# Shaping a minibinder against a DUF3455 domain-containing protein

A phenylalanine on a threonine-rich stretch of strand marks the site studied here, on a DUF3455 domain-containing protein from Actinomycetes.

Target sequence: MKKKLTLALAVTALALGGSATAAASTSNGTPQAANQNNIPDEIKVPAGNKRIAVLKAVGVQIYTCTNGAFTFKQPAANLTDRHGRSKVIHNGGPTWTDLSDGSSVVGAVDKAVPDPKQKAIPQLLLHAASNSGGLDSDLGGVTFIQRLNTRGGLAPTGSCTEGAQLGVRYSADYTFWVKQ

Starting binder, a helical design of 67 residues: QLQFDNPDDLLEDLSRKIVEEDEEKLEILYELFEEGDLEGVANLLSDLGFSKEEIQEYAKAMQLFMV

That phenylalanine, target F72, follows the turn formed by target N67 and G68. All structures and outcomes below were computed, and none was checked by experiment. Swaps were always made in the binder, and each design was compared with the running best.

## Design 1

With P to K at position 7 and A to V at position 42, predicted binding was greatly enhanced. On helix 3, valine kept alanine's contact with target T66 and also reached T71, plausibly suiting both threonine methyl groups. Binder position 7 lost its contact with target L9. The binder also shifted, and neither swap could be credited alone. Both were carried forward.

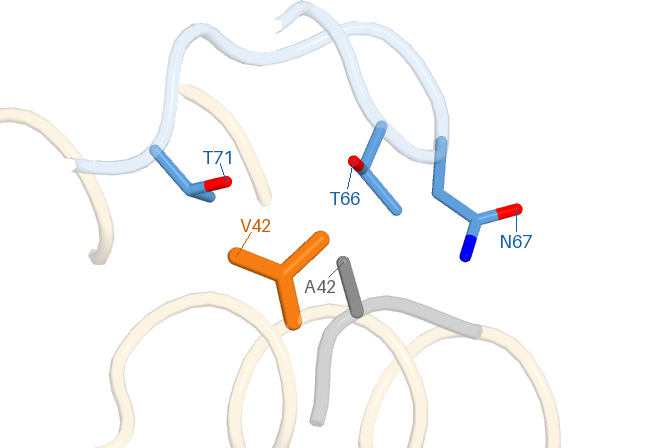
A to V at position 42 near target T66, N67 and T71, with the old side chain gray, the new one orange and target residues blue. Here and below, any dashes link polar atoms that lie close in one sampled model; only those that persist from model to model count as bonds in the text.

## Design 2

The variant with E to D at position 31, L to D at 38 and V to I at 42 was modelled as a poorer binder. Position 31 stayed off the interface, D38 only grazed target T71 and F72, and I42 kept valine's partners. Extra bulk or charge may have caused the accompanying shift in pose. The swaps were dropped.

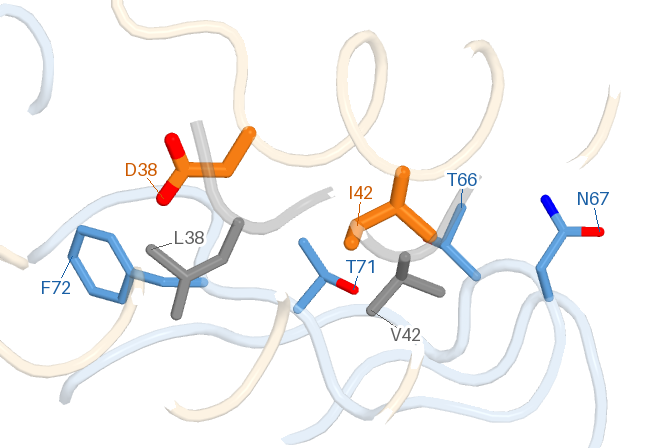
V to I at position 42 and L to D at 38, near target T66, N67, T71 and F72.

## Design 3

When E to T at position 39, I to F at 55 and L to Y at 64 were applied, predicted binding fell sharply. Binder E39 had hydrogen-bonded to target T66, and L64 had rested against target Q118 and L154. A lost bond or aromatic crowding could have been responsible, but the variant could not be placed reliably and was discarded.

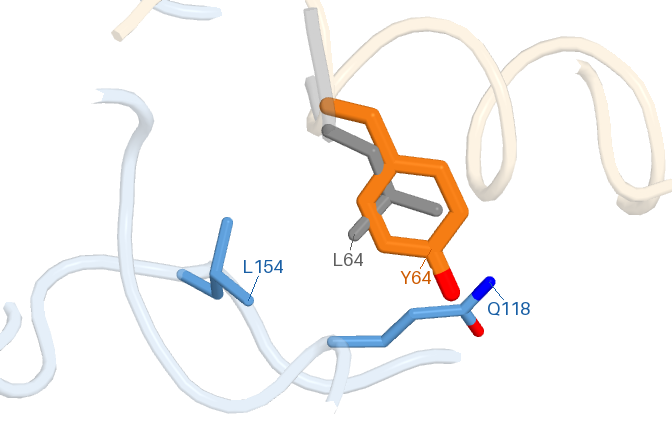
L to Y at position 64, overlaid on the earlier pose, near target Q118 and L154.

## Design 4

With D to T at position 5 and M to G at 66, binding was expected to be much reduced. Binder D5 had no stable partner and M66 had only brushed target P122, so the old contacts did not explain the loss. No dependable pose emerged, and the running best stood.

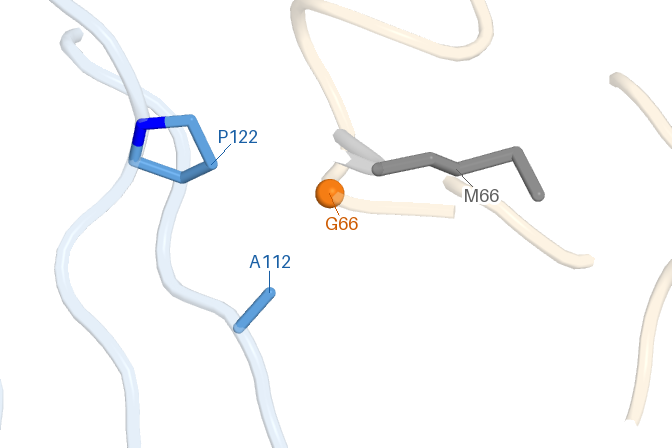
M to G at position 66, near target A112 and P122.

## Design 5

The variant with Y to L at position 30 and V to H at 67 was modelled as severely compromised, with uncertain placement. Binder Y30 had touched target L5, while V67 had lain against target F72 and I121. Polar histidine may have suited those nonpolar partners poorly. Neither swap was kept.

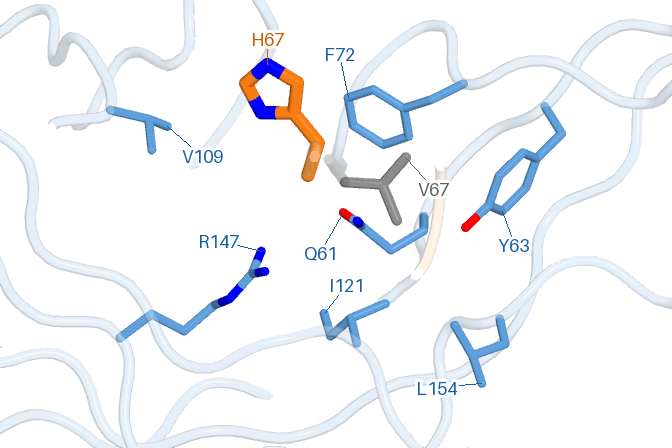
V to H at position 67, near target F72, I121 and R147.

## Design 6

When Q to D at position 3 and Q to M at 56 were applied, predicted binding dropped steeply. Binder Q3 had been marginal, but Q56 had hydrogen-bonded to the backbone of target G68, a bond methionine's side chain could not readily replace. Without a trustworthy pose this explanation remained tentative, and the design was set aside.

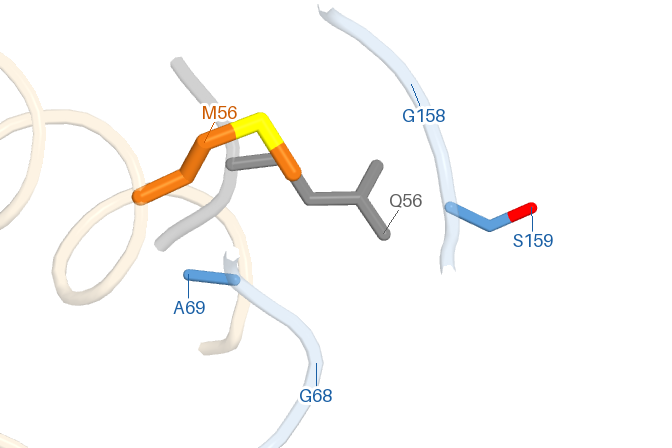
Q to M at position 56, near target G68, A69 and G158.

## Design 7

With L to F at position 26 and E to S at 27, computed binding was greatly reduced. The salt bridge from binder E27 to target K3 disappeared, neither new residue held a contact, and the binder moved. Losing the charge pair may have contributed. The running best was unchanged.

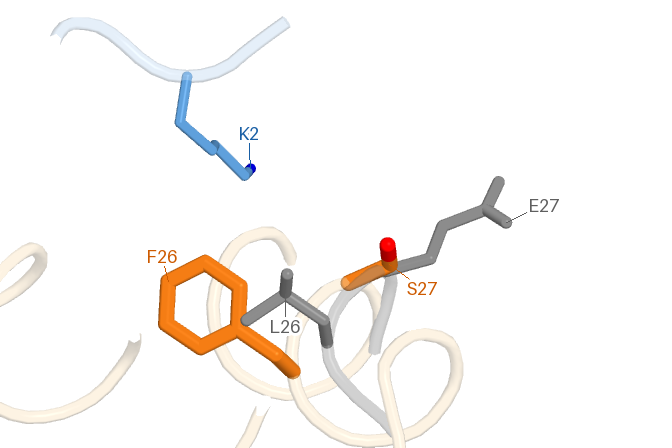
L to F at position 26 and E to S at 27 near target K2, with the old binder overlaid on the new pose.

## Design 8

The variant with L to V at position 11, L to N at 38 and V to A at 67 was modelled as an improved binder. Where leucine had skimmed target T71, N38 hydrogen-bonded to the backbone of target F72. In a shifted pose, position 67 left target F72, I121 and R147 to touch P94 and form a backbone hydrogen bond with H90. Position 11 stayed off the interface. The new bonds plausibly helped, and all three swaps were carried forward.

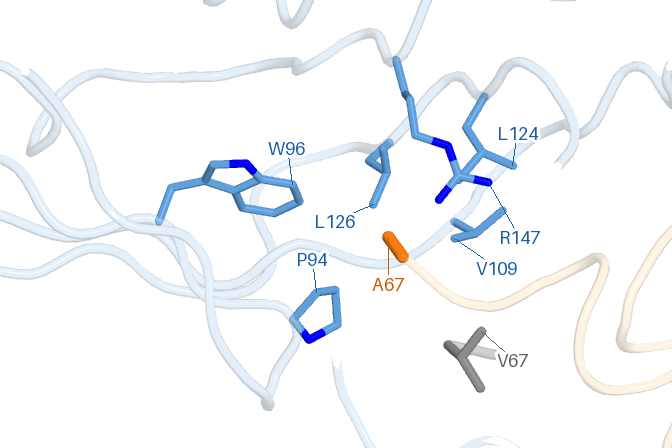
V to A at position 67 near target P94, W96 and R147, with the old binder overlaid on the new pose.

## Design 9

When N to S at position 6, L to M at 64 and M to G at 66 were applied, predicted binding went up. Binder S6 grazed target D110, and M64 kept leucine's contact with target P122. Glycine gave up packing against target F72, but its backbone bonded to target Q61 as well as R147, perhaps through added flexibility. The same glycine swap had been part of design 4, suggesting that context mattered. This became the running best.

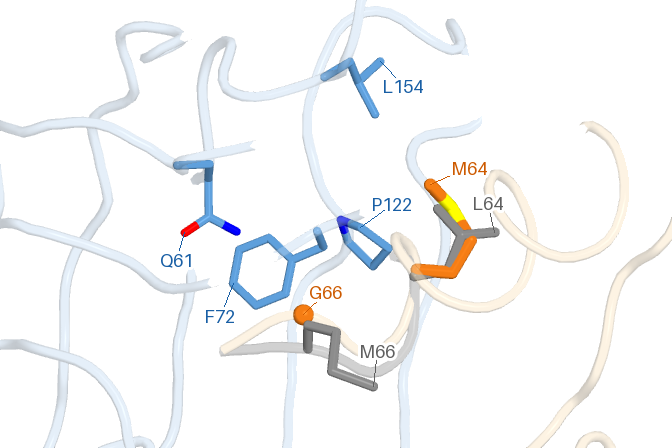
M to G at position 66 and L to M at 64, near target Q61, F72 and P122.

## Design 10

With Q to R at position 56, G to Q at 66 and A to V at 67, predicted binding was reduced. Arginine preserved the bond to target G68, and valine added packing against target W96, L124 and L126. Glutamine reached target F72, but the backbone bond to target Q61 vanished, possibly outweighing the added contacts. The swaps were dropped.

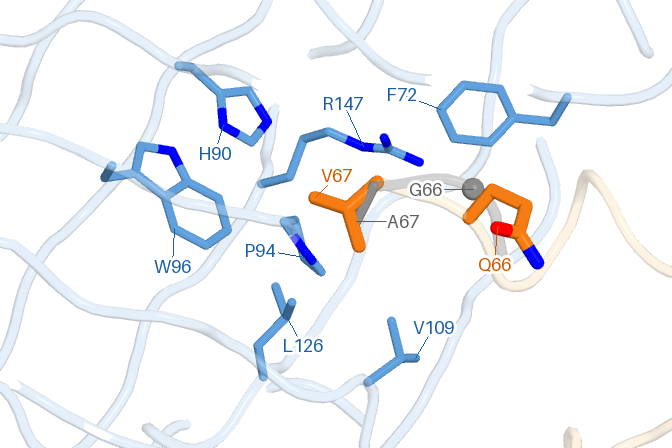
A to V at position 67 and G to Q at 66, near target F72, H90, P94 and W96.

## Design 11

The variant with S to A at position 46, A to V at 59 and Q to N at 63 was modelled as roughly equivalent to the running best, which was retained. Binder V59 settled against target A69 and T71. The shorter N63 exchanged hydrogen bonds to target Y63 and A155 for bonds to the F70 and F72 backbone. Lost bonds to target N67 and G68 may have offset any gain.

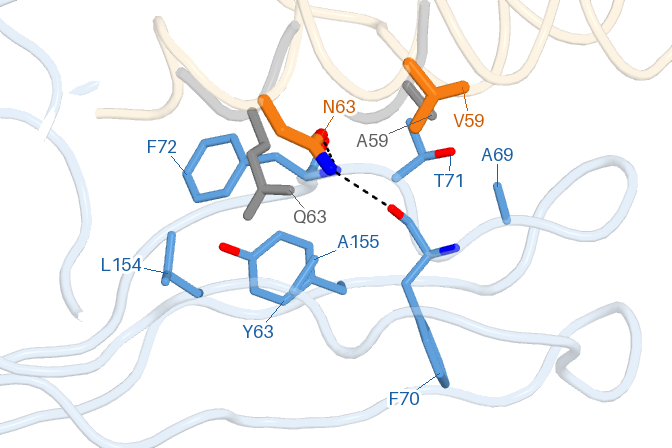
Q to N at position 63 and A to V at 59, near target Y63, A69, F70 and F72.

## Design 12

When V to T at position 42, I to G at 55 and G to N at 66 were applied, computed binding fell markedly. Threonine kept only target T66 among valine's partners, and position 66 lost its bond to target Q61. The binder shifted, losing its hydrogen bonds to target N67. Glycine may also have destabilized helix 4. Nothing was carried forward.

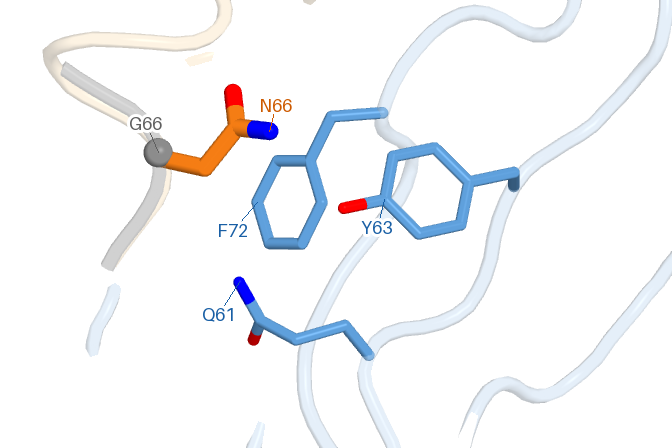
G to N at position 66 near target Q61, Y63 and F72, with the old binder overlaid on the new pose.

## Design 13

With D to T at position 5 and A to V at 59, binding was expected to weaken. Position 5 remained peripheral. Valine pressed against target A69, while hydrogen bonds from binder N43 and Q56 to the target turn disappeared, as in design 11. Its bulk may have disturbed them, although the swap was not tested alone. The running best stood.

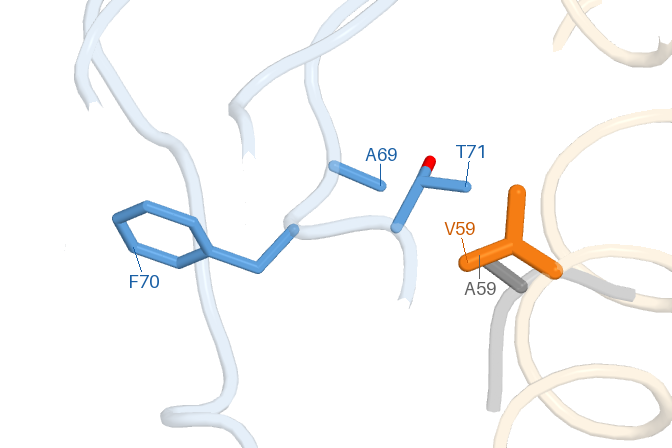
A to V at position 59, near target A69, F70 and T71.

## Design 14

The variant with N to V at position 38 and A to Y at 67 was modelled as a much poorer binder, without a reliable pose. Valine's side chain could not reproduce the hydrogen bond to target F72, and tyrosine may have been too large beside target H90 and P94. Both swaps were discarded.

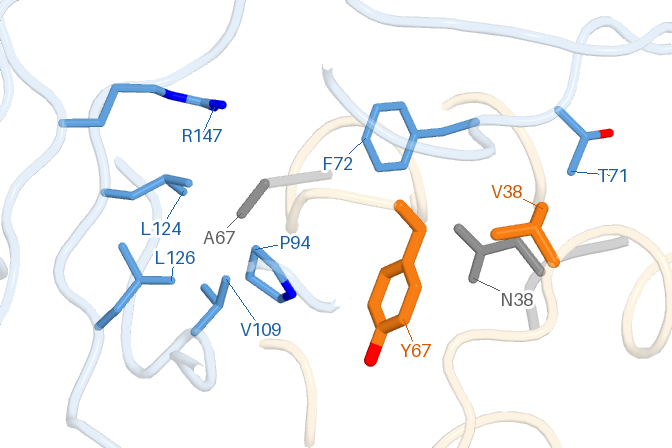
A to Y at position 67 and N to V at 38, overlaid on the earlier pose, near target T71, F72 and P94.

## Design 15

When S to T at position 51, A to V at 59 and Q to N at 63 were applied, predicted binding stayed about flat. Position 51 made no lasting contact. Binder V59 again met target A69 and T71, and N63 bonded to the target F70 and F72 backbone. Contacts with target Y63, T64, L154 and A155 were lost as the pose moved, suggesting an even trade. The swaps were not kept.

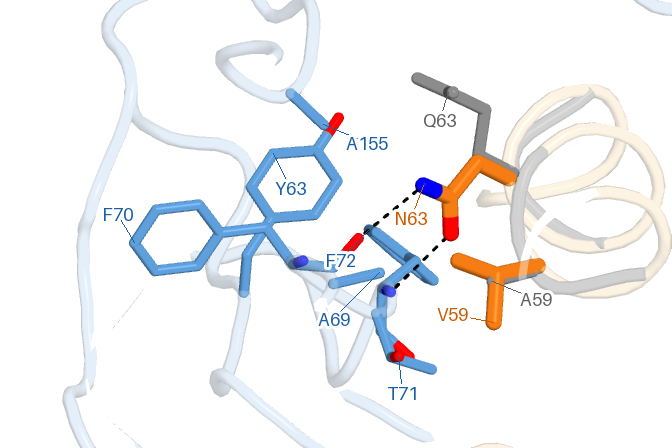
Q to N at position 63 and A to V at 59 near target Y63, A69, F70 and F72, with the old binder overlaid on the new pose.

## What the target favored

Design 9 was best overall, with a confidently modelled interface and far better predicted binding than the start. It combined the swaps from designs 1, 8 and 9.

Final sequence: QLQFDSKDDLVEDLSRKIVEEDEEKLEILYELFEEGDNEGVVNLLSDLGFSKEEIQEYAKAMQMFGA

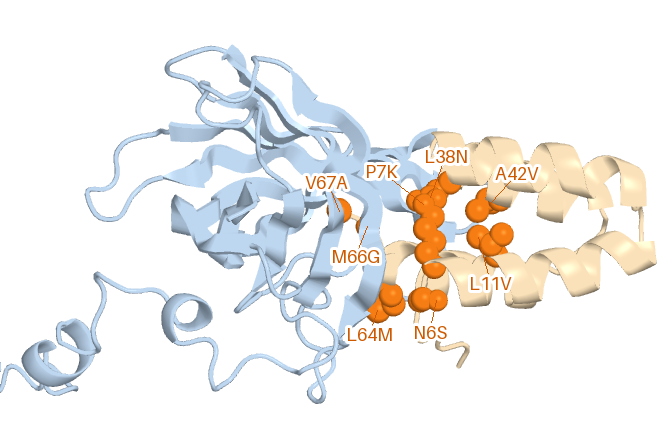
The final complex, with the target pale blue, the binder pale orange and side chains that differ from the start as orange spheres.

On helix 3, the predictions favored a compact nonpolar side chain among hydrogen-bonding ones. Binder V42 lay against target T66, N67 and T71, while binder N38 bonded to the target F72 backbone, E39 to target T64, and N43 and S46 to target N67.

On helix 4, they favored amides at position 56, facing target G68, and position 63, facing target Y63 and A155. Asparagine at 63 served about as well as glutamine when paired with V59. Nonpolar binder M64 and F65 covered target P122 and A112. At the tail, small residues were preferred in the final context, with binder G66 and A67 offering their backbone to target Q61, R147 and H90.

The predictions disfavored designs with rings at position 67, larger polar residues replacing G66, or hydrogen-bonding side chains removed from positions 38 and 56. Because swaps always came in groups, these preferences remain inferences, but extra packing gained at the cost of established hydrogen bonds generally brought no predicted benefit.